An antibody Fv against a fish chemokine-like protein

The site on this target, a chemokine interleukin-8-like domain-containing protein from Percomorphaceae, places lysines and arginines beside aromatic rings. A binder has to cover nonpolar surface while accommodating flexible, charged side chains that are costly to take out of water.

Target sequence: MKATVGLLLLLLTVYCWAAGRKSVTPGECCFHFFTGRIPVNNIVSVTKTHSDCLEKGFVVHTAKGKRFCVGHSVTWAQDAFNKEQNSD

Starting Fv: VH: EVQLVESGGGVVQPGRSLRLSCAASGFTFSYFNMHWVRQAPGKGPEWVAVIWSDGSRTHSADSVKGRFTISRDNSFNTLYLQMNSLGPEDTAVYYCARGSGVIDSSLYDAFLDFWGQGTLVTVSS VL: QSVLTQPPSVSGAPGQRVTISCTGSSSNIGAGYHVHWYQQLPGRAPKLLIFDDDFWQSGVPDRFSGSKSGTSASLAITGLQTEDEAYYYCQSSDGSTGELVFGGGTKVTVL

Structure prediction before any mutation:
């Protein structure tokens, strides 16, 4: 059990290193951006992409279980992000 | 600007083969699953096949399985459909379509956010 | 035979509301798969209008709206305009076949 987990972690580390810069951990990056509109009542959470990402934006998690990358300049996403920060 | 341009359609006799191409531009082709969809005259669209963004997997409709092969070349931003053993039931406009470009895109819940202009395939004796 | 059932046509006067139904089964819409809607103008390719039941593609005005319940979905067009005259297709996924499935289309006529 413990040896199997150790091998899996090693394989994942080697895979990430070999695959190059397509994915940046620990935060999520966006590589293409959604341009449609999502009903406000369907938005569960809005988070910013990691500060180290090449392109800045939002990750919008919906009540339908999907996640969308939205550009940092998109006003409805900015508004949703700001409301979430202020809602507690 | 996203563009998808199909080519290779034409008139062929039953039993023959045809290869369709779709040139993609205006987006990073290798990030998207790609589909072929066909539309017979006067009818609604019919899904034909999908290929994963990295080309590692494909899935085809039962109506074309074993006869049609979807493929892609990410170096040249091109999608292909090899169509063998064509019959009259294959007469349609064939569209190249881009699968939904979201983080958690699933084959089994996909929508097609951009379609090409289509290329006509006519199978007649 | 299309997997999803749509009425062949609906009509309305300018400014009115029309709705288009899309009926599936327990293996597609009834299994919880989302419904997407496409507009096809004469001689053109289909264009995505509504996705994931009620989300809008870029550039789609608010007078188009989608909904889903049970094994059926609906597209509503309010404030009907002459440029809305087109064919409309619903699409979902089918868990039993692993395929994308379409409706046969509905012609919207503006009187």
């Amino acid at each position: 059990m413990k040896a199997t987990v150790g091998l899996l972690l090693l394989l994942l580390t080697v895979y990430c290193w070999a695959a190059g810069r397509k994915s940046v951990t620990p935060g999520e990056c966006c590589f293409h951006f959604f341009t449609g509109r999502i009903p406000v009542n369907n938005i569960v959470s809005v988070t910013k992409t990691h500060s180290d990402c090449l392109e800045k934006g939002f990750v919008v998690h919906t009540a339908k279980g999907k996640r969308f990358c939205v550009g940092h300049s998109v006003t409805w996403a900015q508004d949703a992000f700001n409301k979430e920060q202020n809602s507690d | 600007e996203v563009q998808l341009v199909e080519s290779g359609g034409g008139v062929v006799q039953p039993g023959r083969s045809l290869r369709l191409s779709c040139a993609a531009s205006g987006f990073t082709f290798s990030y998207f699953n790609m589909h072929w969809v066909r539309q017979a005259p006067g009818k609604g669209p019919e899904w034909v096949a999908v290929i994963w963004s990295d080309g590692s997997r494909t899935h085809s409709a039962d109506s074309v399985k074993g006869r049609f092969t979807i493929s892609r070349d990410n170096s040249f931003n091109t999608l292909y459909l090899q169509m063998n053993s064509l019959g009259p039931e294959d007469t349609a406009v064939y569209y190249c379509a881009r699968g939904s470009g979201v983080i958690d895109s699933s084959l089994y819940d996909a929508f097609l956010d951009f379609w090409g202009q289509g290329t006509l395939v006519t199978v007649s004796s | 035979q299309s997997v999803l059932t749509q009425p062949p046509s609906v009509s309305g006067a300018p400014g009115q509301r029309v709705t288009i139904s899309c009926t599936g089964s327990s293996s597609n819409i009834g299994a919880g798969y989302h419904v997407h809607w496409y507009q096809q103008l004469p001689g053109r390719a289909p264009k995505l209008l509504i996705f994931d039941d009620d989300f809008w593609q870029s550039g789609v005005p608010d007078r188009f709206s989608g909904s889903k319940s049970g094994t059926s979905a609906s597209l509503a067009i309010t404030g009907l305009q002459t440029e809305d005259e087109a064919y409309y297709y619903c699409q979902s996924s089918d868990g039993s076949t692993g395929e994308l499935v379409f409706g046969g289309g509905t012609k919207v006529t503006v009187l």

All structures and binding effects described here come from computation, not from measurement. Binder residues carry the prefix H: (heavy chain) or L: (light chain), and target residues carry none. Numbering runs sequentially along each chain and follows no antibody scheme.

In the starting model, aspartates from CDR-H3 and CDR-L2 pair with Lys64, Lys66 and Arg67. The framework residue L:Phe51 lies against Phe34 and Phe68, and CDR-H1 meets Phe31 and His32. This Fv is the first working design, the reference that stays in place until a design improves on it.

The short version for H:Tyr31→Trp/H:Ile103→Thr/L:Ser58→Lys: likely worse binding. The original residues touch Phe31, the Arg67–Cys69 stretch and Thr35, respectively. The design yields no reliable bound structure, so its new contacts are unknown. Threonine offers less nonpolar surface and lysine adds positive charge near a basic site, and either could contribute.

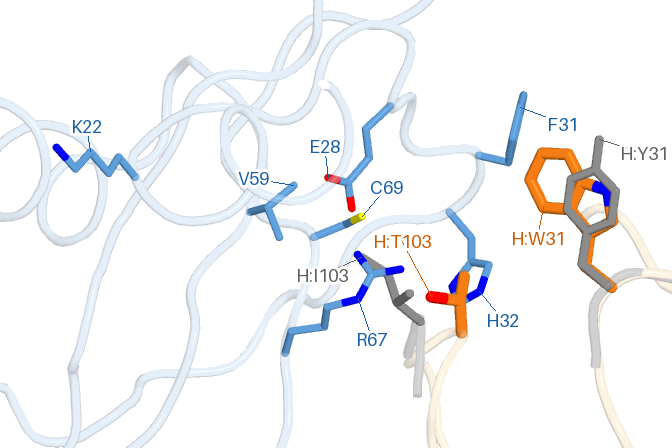
H:Ile103→Thr and H:Tyr31→Trp with Phe31, His32, Arg67 and Cys69, showing old side chains in gray, new ones in orange and target residues in blue. In every panel, a dashed line is a polar contact in that particular model; the discussion ignores those that don't recur across predictions.

Modeling suggests that H:Tyr31→Leu/H:Asp109→Ser/L:Phe55→Ser, versus the working design, loosens binding. The swaps remove a ring beside Phe31, a carboxylate paired with Lys66, and a ring whose neighbors include Ile38, Pro39 and Phe68. No dependable complex emerges, and the costs of these losses cannot be separated.

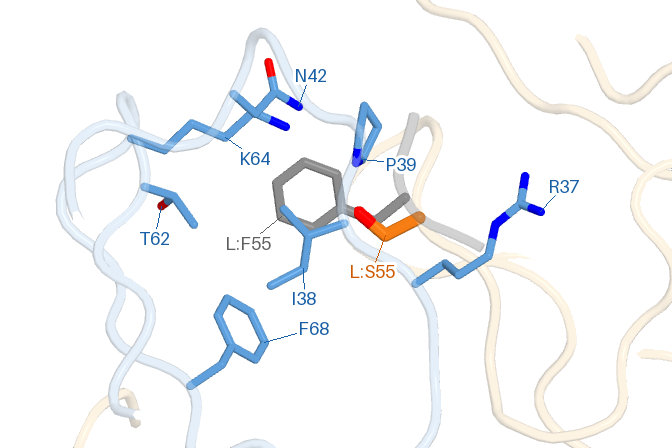
L:Phe55→Ser with Ile38, Pro39, Asn42, Lys64 and Phe68.

H:Gly101→Asn/H:Asp109→Met/L:His34→Ile is expected to weaken binding. In the working design, H:Gly101 grazes His32, L:His34 rests against Lys64, and H:Asp109 holds Lys66 through a salt bridge and a backbone hydrogen bond. The new arrangement is uncertain, but methionine cannot form that salt bridge, which is a plausible cost.

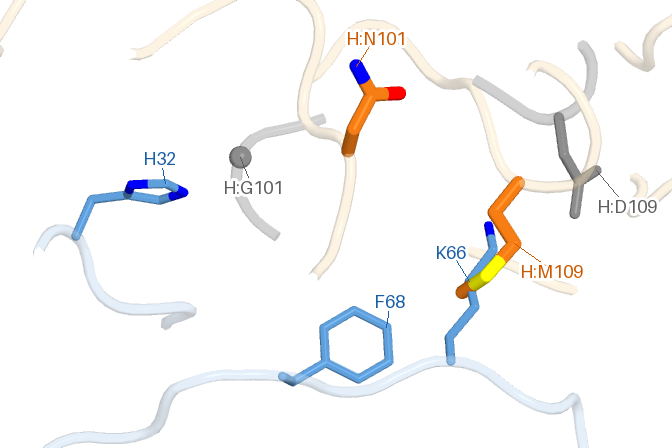
H:Asp109→Met and H:Gly101→Asn, overlaid on the earlier pose, with His32, Lys66 and Phe68.

H:Ile103→Ala/H:Asp104→Ser/L:Asp52→Ser is predicted to be unfavorable for binding. Alanine shortens the side chain that covers Arg67 and Cys69, while the serines remove charges paired with Arg67 and Lys66. The design cannot be placed with confidence, perhaps because packing and charge pairing along this strand are reduced together.

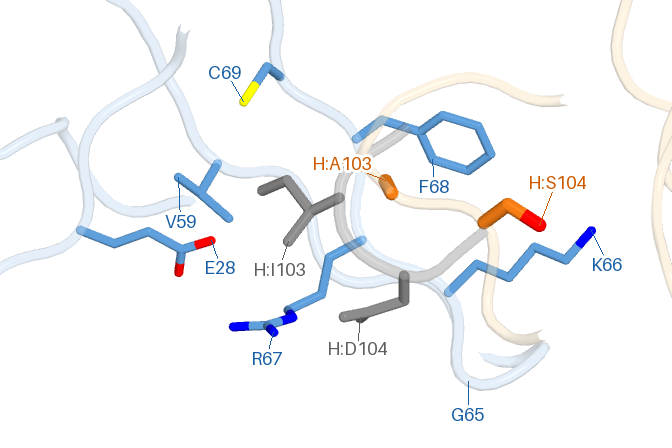
H:Ile103→Ala and H:Asp104→Ser, overlaid on the earlier pose, with Val59, Lys66, Arg67 and Cys69.

For H:Tyr31→Phe/H:Phe111→Thr/L:Asp54→Glu, the computed binding outlook is neutral. The longer glutamate keeps the salt bridge to Lys64, reaches Pro39 and hydrogen-bonds to Asn42. The ring at H:31 moves from Phe31 to His32, and H:111 has no lasting contact before or after. As the Fv shifts, H:Asp104 meets Lys66 and L:Ser58 hydrogen-bonds to Thr35, but H:Ile103 leaves Cys69 and H:Asp104 loses its bridge to Arg67. Gains and losses appear to cancel, and the starting Fv remains the working design.

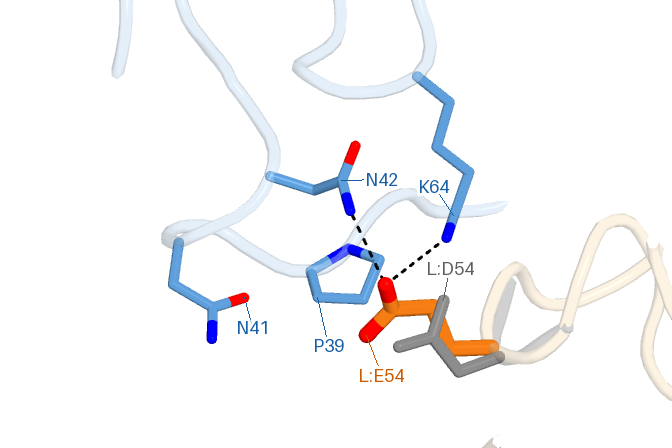
L:Asp54→Glu with Pro39, Asn41, Asn42 and Lys64.

Should the binder carry H:Phe111→Ala/L:Phe51→Trp/L:Asp54→Tyr, its affinity is predicted to fall. H:Phe111 has no stable target partner to lose. Tryptophan may crowd the space against Phe34 and Phe68, and tyrosine gives up a charge paired with Lys64, but there is no trustworthy structure to test either explanation.

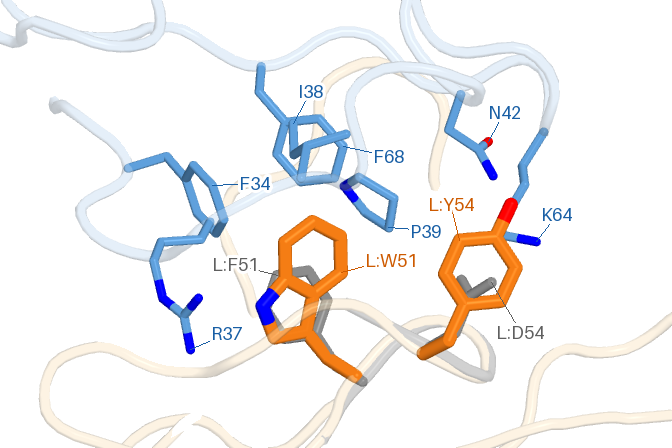
L:Phe51→Trp and L:Asp54→Tyr, overlaid on the earlier pose, with Phe34, Asn42, Lys64 and Phe68.

The short version for H:Gly101→Leu/L:Gln57→Ala: better predicted binding. Glycine's faint touch on His32 gives way to a leucine with no persistent contact, and L:57, which brushed Thr35 and Gly36, now brushes only Gly36. These contacts do not explain the gain, although replacing glycine could restrict the motion of CDR-H3. Both swaps enter the working design.

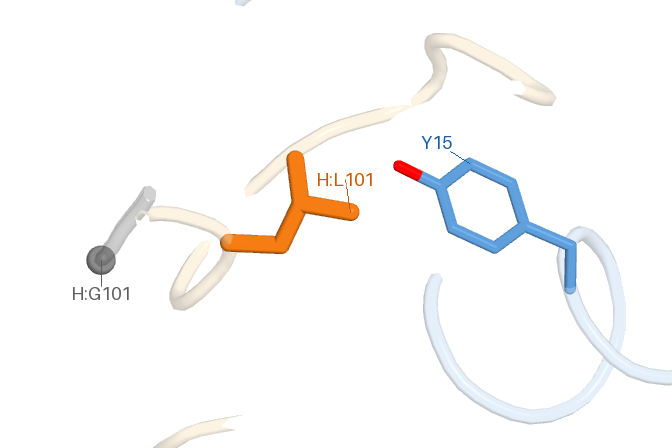
H:Gly101→Leu with target Tyr15, the old binder overlaid on the new pose.

Modeling suggests that H:Phe27→Gly/H:Leu107→Met/L:Asp53→Gly greatly loosens binding relative to the new working design. Of the original residues, only L:Asp53 engages the target steadily, through a salt bridge to Lys64. The bound structure is unresolved. Beyond the lost charge, the glycines may leave CDR-H1 and CDR-L2 less ordered.

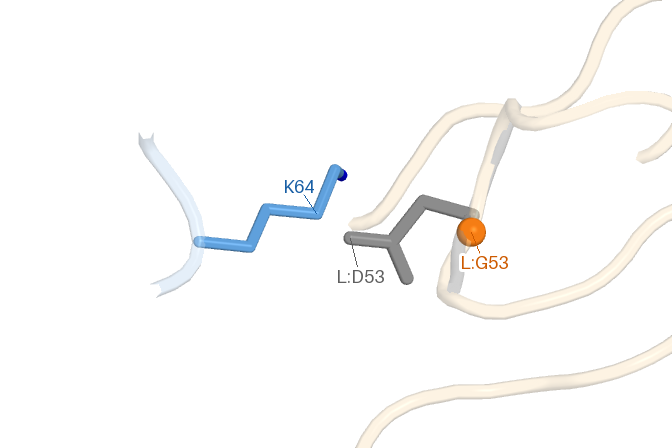
L:Asp53→Gly with Lys64.

H:Tyr31→Val/H:Arg57→Gln/L:Asp53→Thr is expected to weaken binding. H:Tyr31 by now covers both Phe31 and His32, while H:Arg57 has no regular partner on the target. Valine has less reach than tyrosine, and threonine cannot pair ionically with Lys64. Without a credible complex, both remain candidate causes.

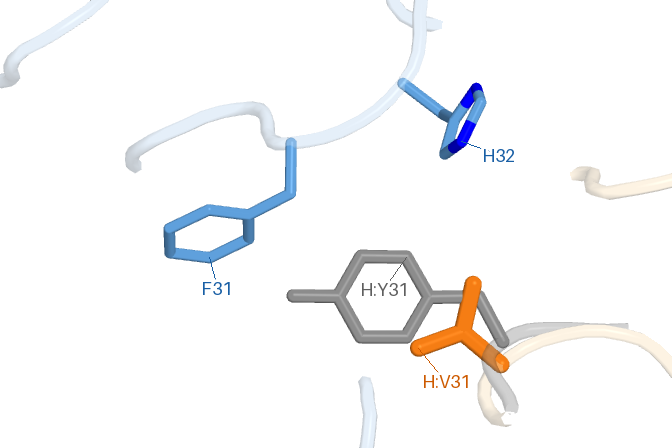
H:Tyr31→Val, overlaid on the earlier pose, with Phe31 and His32.

H:Asp104→Leu/L:Asp52→Thr is computed to be strongly unfavorable for binding. At this stage H:Asp104 only skims Gly65 and Lys66, whereas L:Asp52 lies against Lys64 and Lys66 and forms a salt bridge with the latter. The light-chain swap is therefore the likelier cause, though it is not tested alone and the new contacts cannot be assigned.

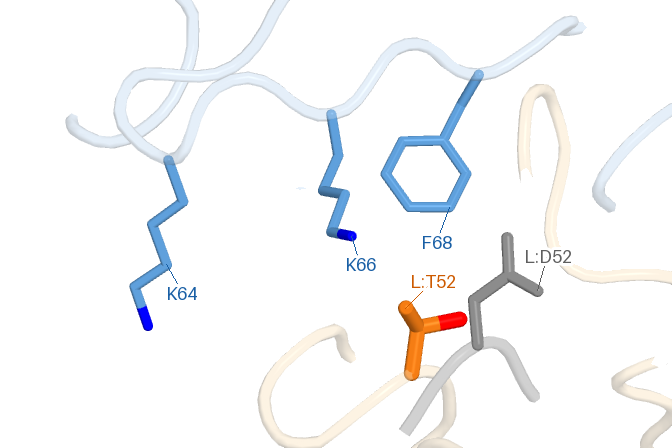
L:Asp52→Thr with Lys64, Lys66 and Phe68.

For H:Ser100→Val/L:His34→Asp/L:Phe55→Gly, the predicted binding outlook is positive. Valine reaches Phe34, where serine made no lasting contact. Aspartate turns the histidine's simple contact with Lys64 into salt bridges with Lys64 and Lys66. Glycine gives up the broad footprint of L:Phe55 and merely grazes Arg37 and Pro39, so that ring is dispensable in this combination.

The Fv also resettles. H:Phe111 meets Phe34, L:Phe51 meets Arg37, and L:Asp52 trades packing against Lys64 for a backbone hydrogen bond to it. L:Asp54 loses its bridge to Lys64, and L:Val60 its backbone hydrogen bond to Arg37. Better coverage of Phe34 and the new ion pairs plausibly outweigh the losses, and all three swaps are kept.

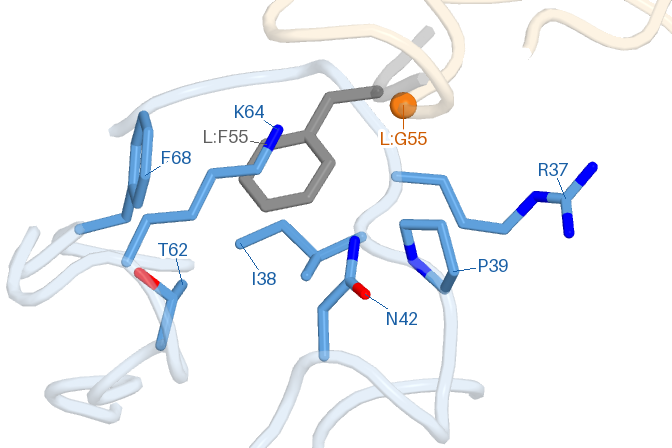
L:Phe55→Gly with Arg37, Ile38, Pro39, Lys64 and Phe68.

Should the binder carry H:Phe32→Thr/L:Asp53→Glu/L:Asp54→Ala, its affinity is expected to fall. Threonine still touches His32 and glutamate still pairs with Lys64. Alanine, however, loses the hydrogen bond to Asn42 and most of the contact with Pro39. Nearby, L:Phe51 leaves Arg37 and L:Asp52 loses its backbone bond to Lys64, suggesting a looser fit around CDR-L2. The swaps are dropped.

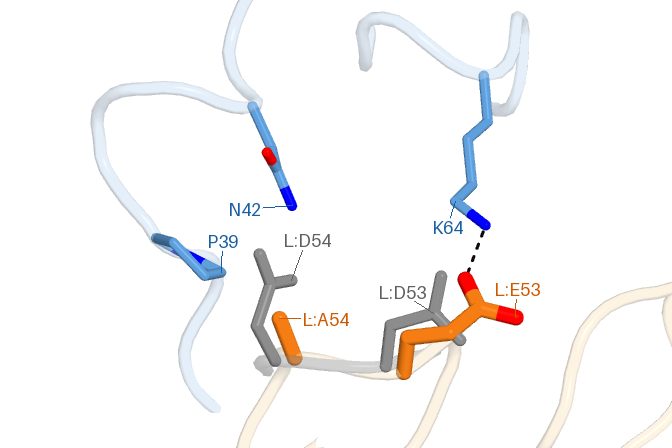
L:Asp54→Ala and L:Asp53→Glu with Pro39, Asn42 and Lys64.

The short version for H:Gly99→Arg/H:Tyr108→Leu/L:Gly95→Ser: much better predicted binding. None of these positions contacts the target consistently, before or after. Elsewhere, H:Leu101 settles against His32 and L:Asp34 loses its bridge to Lys64, changes that hardly account for so large a gain. An effect on the shape or stiffness of the CDR3 loops is possible. This becomes the working design.

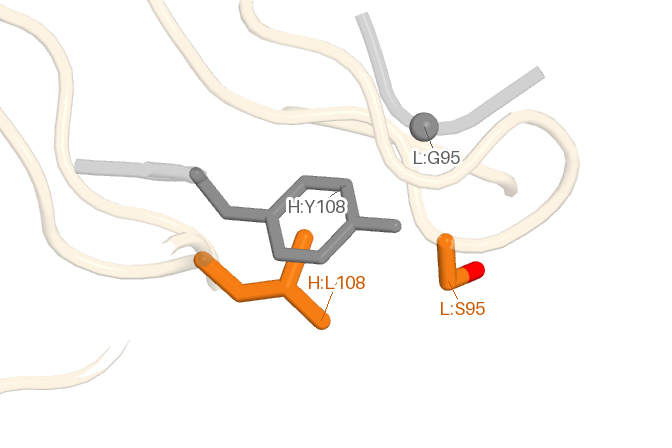
H:Tyr108→Leu and L:Gly95→Ser, with no target residue near enough to draw.

The modeled complex suggests that H:Ser105→Asp/L:Tyr33→Leu/L:Ser96→Ile tightens binding. Neither the old nor the new side chains hold the target steadily, so the contacts leave the result unexplained. The added negative charge might attract the basic site from a distance. All three swaps are carried forward.

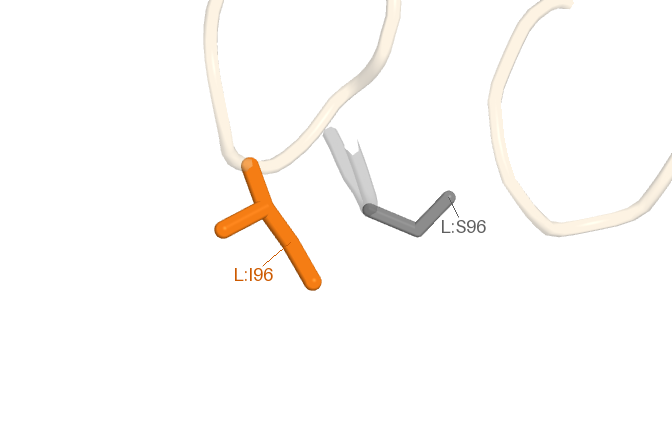
L:Ser96→Ile, the old binder overlaid on the new pose, with no target residue near enough to draw.

H:Val102→Glu/L:Asp54→Ser/L:Trp56→Val is expected to weaken binding sharply. Glutamate keeps valine's contacts with Lys66 and Phe68 and adds a salt bridge to Lys66, serine preserves the hydrogen bond to Asn42, and L:Asp34 regains its bridge to Lys64. Against this, L:Val56 holds Arg37 but loses Pro39, both H:Phe111 and L:Phe51 leave Phe68, and L:Phe51 also leaves Arg37. The binder's L:Lys68 comes close to the like-charged Lys64. The added ion pairs apparently cannot repay the lost packing, this repulsion and the probable cost of a carboxylate beside Phe68. The working design stands.

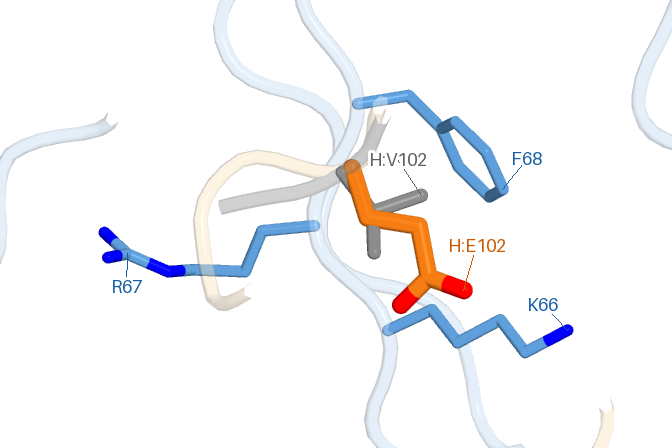
H:Val102→Glu with Lys66, Arg67 and Phe68, the old binder overlaid on the new pose.

The best design overall thus combines H:Gly99→Arg/H:Ser100→Val/H:Gly101→Leu/H:Ser105→Asp/H:Tyr108→Leu with L:Tyr33→Leu/L:His34→Asp/L:Phe55→Gly/L:Gln57→Ala/L:Gly95→Ser/L:Ser96→Ile. It is predicted to bind far better than the starting Fv, and its interface is modeled with confidence.

Final Fv: VH: EVQLVESGGGVVQPGRSLRLSCAASGFTFSYFNMHWVRQAPGKGPEWVAVIWSDGSRTHSADSVKGRFTISRDNSFNTLYLQMNSLGPEDTAVYYCARRVLVIDDSLLDAFLDFWGQGTLVTVSS VL: QSVLTQPPSVSGAPGQRVTISCTGSSSNIGAGLDVHWYQQLPGRAPKLLIFDDDGWASGVPDRFSGSKSGTSASLAITGLQTEDEAYYYCQSSDSITGELVFGGGTKVTVL

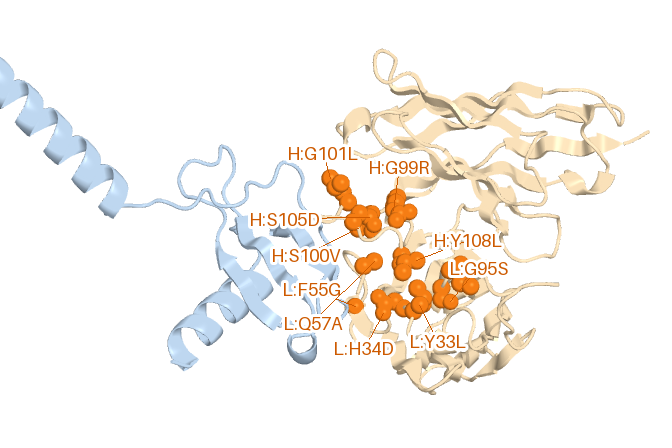
The whole final complex, with the target in pale blue, the binder in pale orange and side chains that differ from the start as orange spheres.

The predictions favor a binder that surrounds nonpolar packing with acidic side chains. Aspartates at L:34 and L:52 pair with Lys66, and those at L:53, H:104 and L:62 pair with Lys64, Arg67 and Arg37, respectively. Small aliphatic and aromatic side chains, namely H:Val100, H:Val102, H:Phe111 and L:Phe51, together cover Phe34 and Phe68. H:Ile103 lies across Val59, Arg67 and Cys69, while H:Tyr31, H:Phe32 and H:Leu101 cover the edge at Phe31 and His32. Backbone hydrogen bonds join H:Ile103 to Arg67, H:Asp109 to Lys66 and L:Trp56 to Arg37. That tryptophan also covers Pro39, and a polar side chain at L:54 serves Asn42.

Because every swap comes with others, the cautions are tentative. The predictions disfavor designs that neutralize L:Asp52, L:Asp53 or H:Asp109, shrink H:Ile103 or L:Trp56, or gain a salt bridge at the expense of packing around Phe68. They also favor several changes with no direct contact, notably combinations that replace glycines in the CDR3 loops, which may help hold the contacting residues in place.